# A nanobody against a Bacteroidales porin family protein

Target, a porin family protein from Bacteroidales: MAMVRLRRKLHNILRVGYSISIAATFLLTIKPNIANCQWFVNTNGGVVYNVPLPLNIYQEGYPSIKMNAQFRTEPFTLPVYWAVQVGREGKNSQFASIEFIHHKLYLNNTNPTVSKFNVSHGFNMLIASYGYSWNEYSTSIGLGFVIAHPESEIREMEFGSSTDDWDMGYYLTGPVFAFSAKRNLYFANKVYGILGLKVTGAYARLPINQGHASFVNIAGHINFGIGVKL

Starting nanobody, numbered sequentially along the chain: DVQLVESGGGLVQAGGSLGLSCAASGTISKIAIAGWYRQAPGKQREMVATSYKKAASEYADSAKGRFTISRDNAKNTVYLQMNSLKPEDTAVYYCNYREGVKKGNSDHYWGQGTQVTVSS

Predicted complex (target, then binder):
């Protein structure tokens, strides 16, 4: 028991570290056709719609559960939805970026068997993106990973409400794809407002008490924020 | 400590019926999940039926329509009514109690088992 828990904790930490390293390597290896590159940083809030899709639950010694999960995000309830993006513009209207999105999931259609299935302390998405901009508009596509803090109660068995774990209860749970379209509206020399649309598709496999759960999250985001060119 | 005493096992003809009971004693102040498992010779132990505090009872596919789990919370006893028994139901039947919702893994409590033999 203790050795298995330690190995799982170490595995989770290494997986998270590996994902961060991949994202950093992606940024360092992208060479758009650049002279006089300009960095940008932005921060965004948003509102989110999550497409209802199947949630698959396996617990050792019990029949599997499949249900159509309806998730809500509650983007303005603490901890709020937020996103931060750091990127670099090049010549030929191209850019590359890393984005961290603090997305949240709360299962809305609970029942007595699946009474709680939340990722409220983050269904975090770390995304490396490549894009094209023209005038005040931009589009991009991205690939990344989900780092999630699962909290569940299934068959009256709880997972993830403890703060005793030294890994802080975060897990690398699966890949994410993103498509983004934004409009930047300058109101000062290098400071701009952002209005954007984003679609994310993620696959996640999360631990639960005596098992795992897996699902796809397809989400539409309306983002609003502020950015600075450096 | 939680102590579990199964009773009701025995020999029965195919097509017959048998009722099992499992009484729990000791410190069970928290609401428990109760269930029945079985293990046939050379096979792994499998869930047969589970009774929850709030959720509807669950059954293995092999038991649906033939077996019924019920409980008497005043007596801390869980029952398994087995009807239309088949030789394939021959196994040692174990009751299992779990304490209610708990951080991490829940503790399991097992009985010693009761033999059910279904003759063809």
């Amino acid at each position: 028991m203790a050795m298995v828990r330690l190995r799982r904790k170490l595995h989770n930490i290494l997986r998270v570290g590996y994902s961060i390293s991949i994202a950093a390597t992606f940024l360092l290896t992208i060479k758009p056709n650049i002279a006089n590159c300009q960095w940008f940083v932005n921060t965004n809030g948003g509102v989110v719609y999550n497409v209802p899709l199947p949630l698959n639950i396996y617990q050792e010694g019990y029949p599997s559960i499949k249900m159509n999960a309806q998730f809500r995000t509650e983007p303005f309830t603490l901890p709020v939805y937020w996103a931060v993006q750091v990127g670099r513009e090049g010549k030929n209207s191209q850019f590359a970026s890393i984005e961290f999105i603090h997305h949240k999931l709360y299962l809305n259609n609970t029942n007595p068997t699946v009474s709680k299935f939340n990722v409220s302390h983050g269904f975090n998405m770390l995304i490396a993106s490549y894009g094209y901009s023209w005038n005040e508009y931009s589009t991009s596509i991205g690939l990344g990973f989900v780092i999630a803090h699962p909290e569940s109660e299934i068959r009256e068995m709880e997972f993830g409400s403890s703060t005793d774990d030294w890994d802080m209860g975060y897990y690398l749970t699966g890949p994410v794809f993103a498509f983004s379209a934004k409009r930047n509206l300058y109101f000062a020399n290098k400071v701009y407002g952002i209005l954007g649309l984003k679609v994310t598709g993620a696959y996640a496999r999360l631990p639960i008490n005596q098992g795992h759960a897996s699902f796809v999250n397809i989400a539409g985001h309306i983002n609003f924020g502020i950015g600075v060119k450096l | 400590d939680v102590q579990l005493v199964e009773s009701g096992g025995g020999l029965v003809q195919a097509g017959g019926s048998l009722g099992l009971s499992c009484a729990a004693s000791g410190t069970i102040s928290k609401i428990a999940i109760a269930g029945w498992y079985r293990q046939a010779p050379g096979k792994q132990r499998e869930m047969v039926a589970t009774s929850y505090k709030k959720a509807a009872s669950e059954y293995a596919d092999s038991a649906k329509g033939r077996f019924t789990i019920s409980r008497d919370n005043a007596k801390n006893t869980v029952y398994l009514q087995m009807n239309s028994l088949k030789p394939e139901d021959t196994a040692v039947y174990y009751c299992n109690y779990r304490e209610g919702v708990k951080k991490g893994n829940s503790d399991h409590y097992w009985g010693q088992g009761t033999q059910v033999t279904v003759s063809s």

All structures and binding outcomes here were computed, not measured.

## Design 1: Thr50Lys and Lys103Asn

The starting nanobody, as the running best, was predicted to bind better than this variant. Its Thr50, in CDR2, had packed against the target's Tyr62, while Lys103, in CDR3, only grazed the target. The variant could not be placed reliably, leaving the cause unclear.

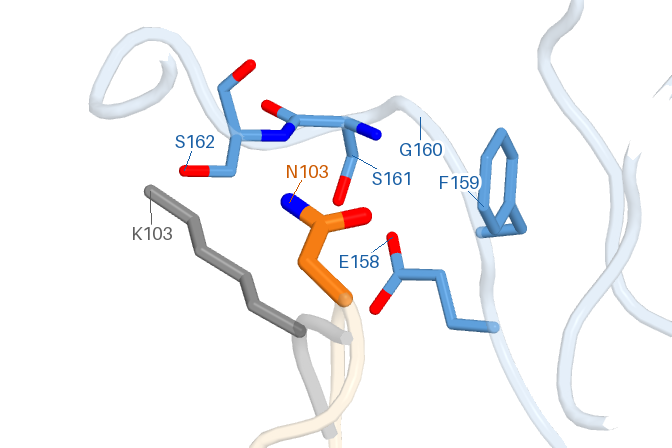
Lys103Asn overlaid on the earlier pose near target Glu158, Ser161 and Ser162, with the old side chain gray, the new orange and target residues blue. These views use one predicted model apiece and draw its polar contacts as dashes; a bond that most other predictions lack is treated as absent in the text.

## Design 2: Thr50Trp and Lys103Val

Modeling suggested that, upon Thr50Trp and Lys103Val, the binder lost affinity. Again no dependable pose emerged. Tryptophan may have been too bulky beside the target's Tyr62, although Val103 could also have contributed.

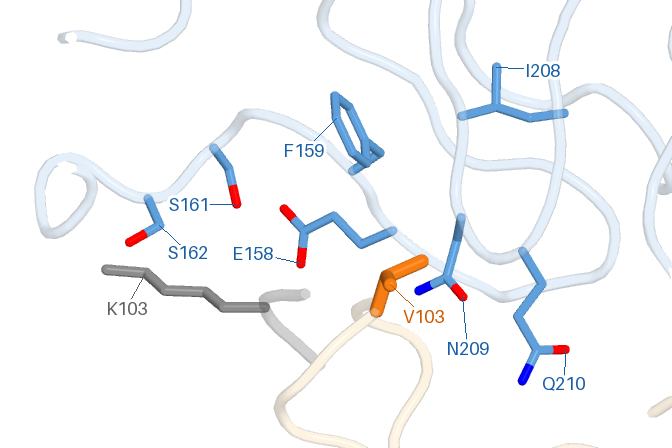
Lys103Val overlaid on the earlier pose near target Glu158, Ser161 and Ser162.

## Design 3: Thr50Phe and Glu58Gln

Against the running best, Thr50Phe with Glu58Gln likely lost on binding by a wide margin. Glu58, in CDR2, had formed a salt bridge with the target's Arg155, which neutral glutamine cannot reproduce. Lost charge and crowding at position 50 were both plausible causes, but the pose was too uncertain to tell.

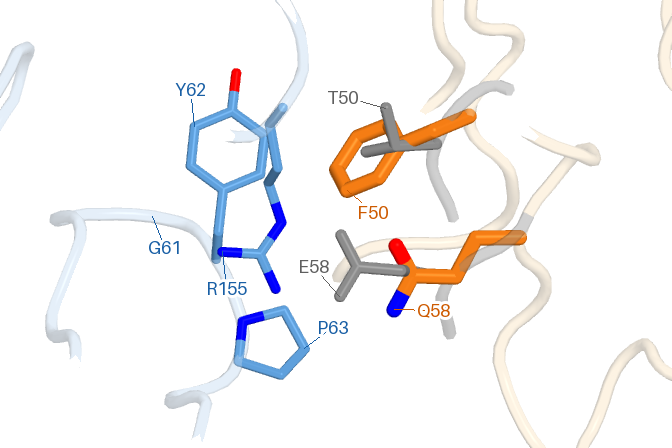
Thr50Phe and Glu58Gln with target Tyr62 and Arg155.

## Design 4: Lys53Asn and Lys54Arg

With Lys53Asn and Lys54Arg in CDR2, predicted binding improved. Both positions kept their backbone hydrogen bonds to the target's Glu156. Arg54 also packed against that residue and formed a salt bridge with target Glu153, suggesting that its broad guanidinium group suited this acidic patch. Elsewhere, the binder's Thr50 lost its Tyr62 contact, and its Arg98 exchanged a hydrogen bond to target Gln210 for one to the Arg155 backbone. Both mutations were carried forward.

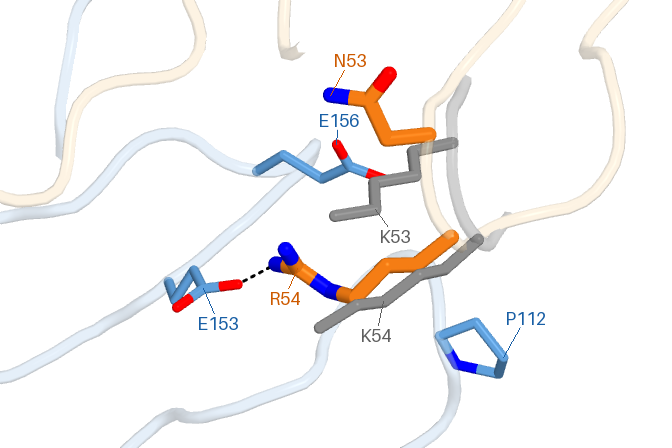
Lys53Asn and Lys54Arg with target Glu153 and Glu156.

## Design 5: Glu58Val and His108Tyr

Between the running best and the Glu58Val/His108Tyr variant, the running best was by far the stronger predicted binder. Valine could not maintain the salt bridge to target Arg155, and tyrosine replaced a CDR3 histidine that had hydrogen-bonded to target Gln210. No reliable pose resulted. As in design 3, a large loss accompanied removal of the charge at position 58.

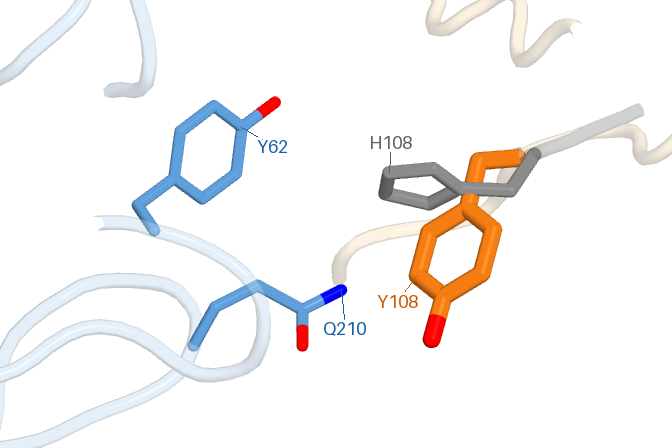
His108Tyr with target Tyr62 and Gln210.

## Design 6: Tyr52Phe, Ala56Pro and Val101His

The models indicated that, upon Tyr52Phe, Ala56Pro and Val101His, the binder gained affinity. In CDR2, Phe52 gave up tyrosine's hydrogen bond to target Arg155 but still packed against Arg155 and Glu156, and now also against Tyr62. The ring thus seemed to matter more than the hydroxyl. The binder's Thr50 regained its Tyr62 contact, though a few contacts elsewhere disappeared. Pro56 and His101 only brushed the target, and their contributions could not be separated. All three mutations were kept.

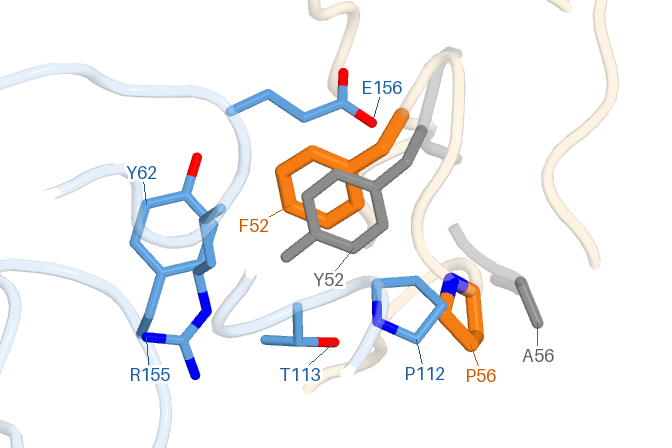
Tyr52Phe and Ala56Pro with target Tyr62, Pro112, Thr113, Arg155 and Glu156.

## Design 7: Ile33Gly and Lys103Tyr

Ile33Gly with Lys103Tyr likely won on binding against the running best. Whereas Lys103 had made only glancing contact, Tyr103 packed against the target's Arg5 and Asp164. In CDR1, Gly33 surrendered isoleucine's packing on target Glu156, but the binder's Ala32 took up that contact and its Lys30 formed a salt bridge with target Glu158. Framework Tyr37 also hydrogen-bonded to the backbone of target Gly61. Removing the isoleucine may have let CDR1 settle closer. This variant became the running best.

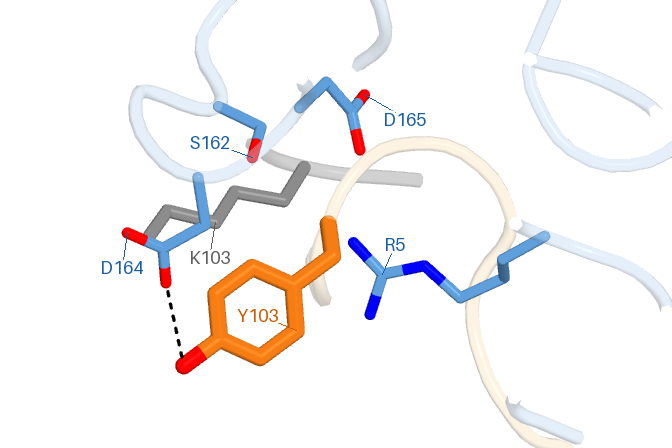
Lys103Tyr with target Arg5, Ser162, Asp164 and Asp165.

## Design 8: Arg98Phe and Asp107Gln

With Arg98Phe and Asp107Gln in CDR3, computed binding worsened. Arg98 had hydrogen-bonded to the target's Tyr62, Gln210 and Glu60 backbone while packing against Tyr62 and Met157. Phenylalanine, which has no side-chain donor, kept only the Met157 contact, and framework Tyr37 and Met47 lost contacts with target Gly61 and Pro63. Position 107 contributed little directly in either form, so the broken arginine network was the likelier cause.

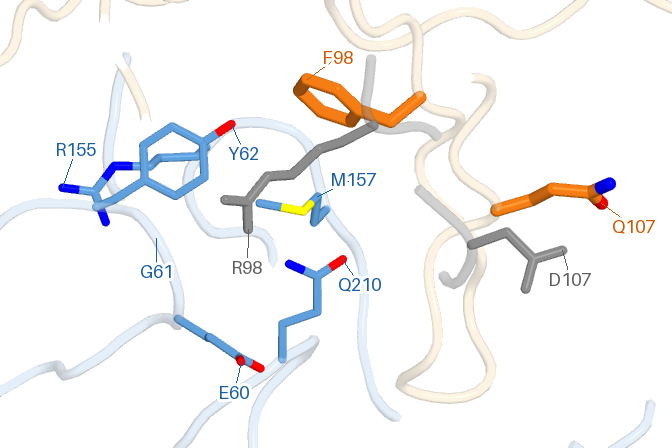
Arg98Phe and Asp107Gln with target Glu60, Tyr62, Met157 and Gln210.

## Design 9: Arg54Ile and Gly104Trp

Of the running best and the Arg54Ile/Gly104Trp variant, neither was clearly the better predicted binder. Ile54 kept the backbone hydrogen bond to target Glu156 but lost the packing there and the Glu153 salt bridge. In CDR3, Trp104 added packing against the target's helical Arg5 and Arg8. Gain and loss may have canceled, and the running best stood.

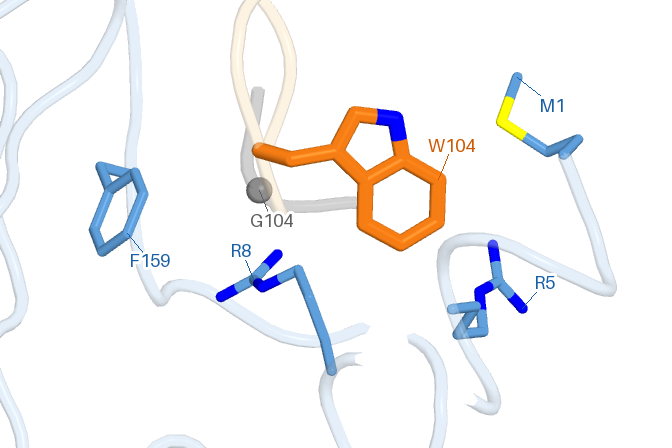
Gly104Trp with target Arg5 and Arg8.

## Design 10: Asn53Arg and Ala55Arg

Modeling suggested that, upon Asn53Arg and Ala55Arg, the binder lost much of its affinity. In the running best, both CDR2 residues hydrogen-bonded to target Glu156, and Ala55 lay against target Pro112 and Thr113. The variant had no trustworthy pose. Despite the acidic surroundings, two long arginines may not have fitted this close-packed stretch.

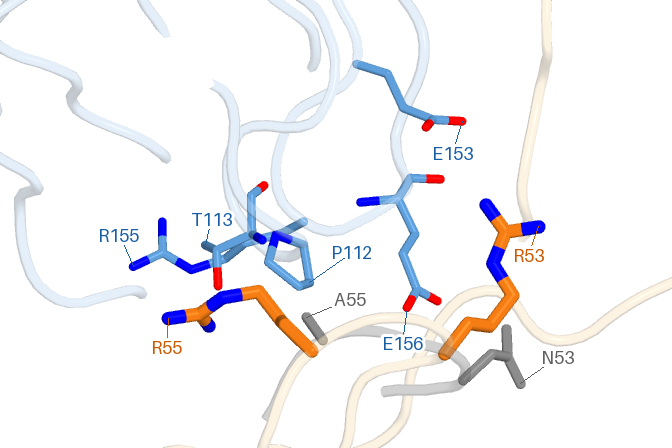
Asn53Arg and Ala55Arg overlaid on the earlier pose near target Pro112, Thr113 and Glu156.

## Design 11: Arg98His, Tyr103Glu and Gly104Trp

Against the running best, Arg98His, Tyr103Glu and Gly104Trp together likely lost on binding. The shorter His98 still engaged target Tyr62 and Met157 but no longer bonded to Glu60 or Gln210. Glu103 traded packing on target Arg5 and Asp164 for Ser162, perhaps repelled by the aspartate. Trp104 again met the target's helix, this time without the position's backbone hydrogen bond to Asn209.

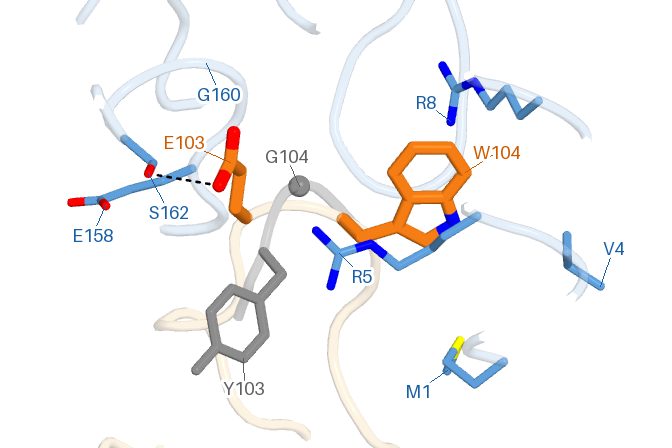
Tyr103Glu and Gly104Trp with target Arg5, Arg8 and Ser162.

## Design 12: Lys30Asp and Arg98Leu

With Lys30Asp and Arg98Leu, predicted binding declined. The charge reversal at position 30 removed the salt bridge to target Glu158. Leu98 preserved packing on target Tyr62 and Met157 but none of arginine's hydrogen bonds. Either loss could have accounted for the result.

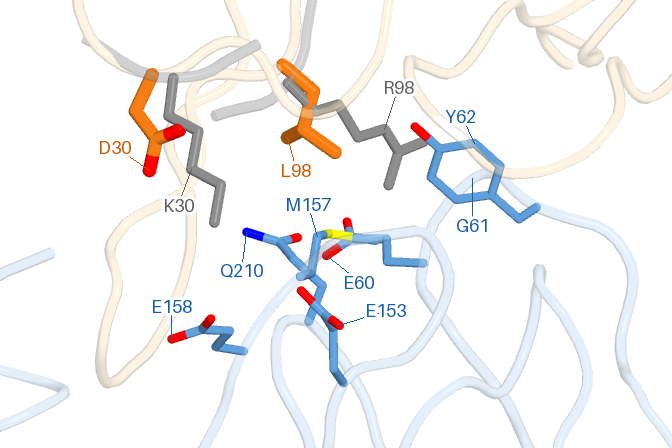
Lys30Asp and Arg98Leu with target Glu60, Tyr62, Met157, Glu158 and Gln210.

## Design 13: Phe52Trp and Asp107Gly

Compared with the Phe52Trp/Asp107Gly variant, the running best was the better predicted binder. Trp52 packed against target Tyr62 and Arg155 but not Glu156, and Gly107 made no lasting contact. The binder's Arg98 lost its hold on target Glu60 and Tyr62, suggesting that the larger ring disturbed its surroundings. New bonds to target Glu156 and Asn209 apparently did not compensate.

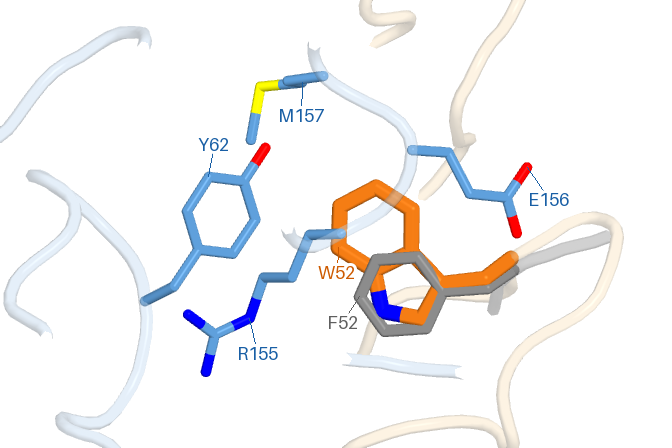
Phe52Trp with target Tyr62, Arg155 and Glu156.

## Design 14: Thr50Asn and Phe52Leu

The models indicated that, upon Thr50Asn and Phe52Leu, the binder's affinity fell sharply. Asn50 still packed against target Tyr62, but Leu52 retained only Arg155 of phenylalanine's three partners. The binder's Lys30 and Ala32 also lost their contacts with target Glu158 and Glu156. A flat ring may have been needed to span this site.

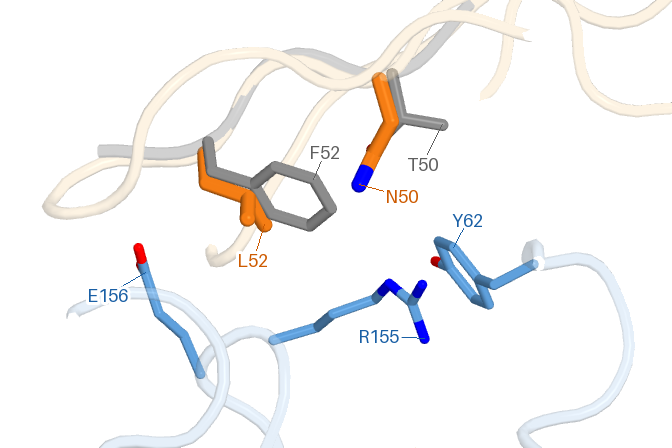
Thr50Asn and Phe52Leu with target Tyr62, Arg155 and Glu156.

## Design 15: Phe52His and Asp107Ser

Phe52His with Asp107Ser likely lost heavily on binding against the running best. The smaller, more polar His52 reached target Tyr62 and Arg155 but not Glu156, while Ser107 had no steady partner. The same CDR1 contacts vanished, as did the binder's Asn53 side-chain hydrogen bond to Glu156. Aromatic character alone seemed insufficient at position 52.

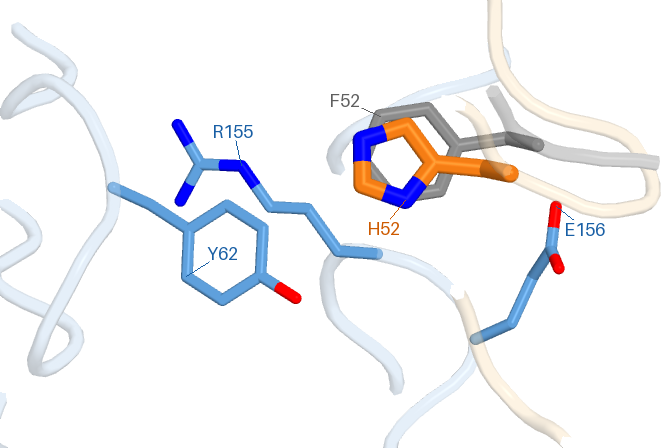
Phe52His with target Tyr62, Arg155 and Glu156.

## The resulting nanobody

Design 7 was the best overall, with far stronger predicted binding than the start. It carried Ile33Gly, Tyr52Phe, Lys53Asn, Lys54Arg, Ala56Pro, Val101His and Lys103Tyr.

Final sequence: DVQLVESGGGLVQAGGSLGLSCAASGTISKIAGAGWYRQAPGKQREMVATSFNRAPSEYADSAKGRFTISRDNAKNTVYLQMNSLKPEDTAVYYCNYREGHKYGNSDHYWGQGTQVTVSS

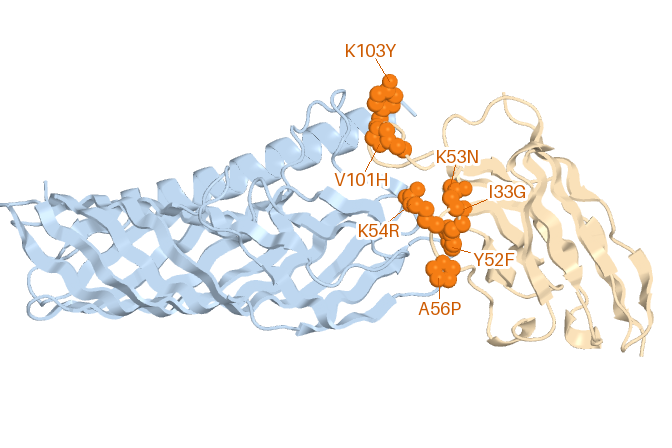
The final complex, with the target pale blue, the binder pale orange and mutated side chains as orange spheres.

## What the target wants

Although no mutation was tested alone, the predictions favored a close fit of CDR2 around the target's Arg155 and Glu156. This meant phenylalanine at binder position 52, compact residues at 50, 53 and 55, and an acid at 58 to pair with Arg155. The binder's Lys30 and Arg54 complemented target Glu158 and Glu153, though Arg54 could be replaced when Trp104 was added. Glycine at 33 accompanied more CDR1 contact.

In CDR3, the predictions favored arginine at 98, linking target Glu60, Tyr62 and Gln210, and tyrosine at 103 against target Arg5 and Asp164. Binder residues 104 to 106 added hydrogen bonds to target Asn209 and Gln210.

The models argued against large side chains at binder positions 50, 53 and 55, acids at 30 or 103, and replacing Phe52, Glu58 or Arg98. Every variant altering Asp107 also fared worse, but each changed Phe52 or Arg98 too, leaving its role unresolved.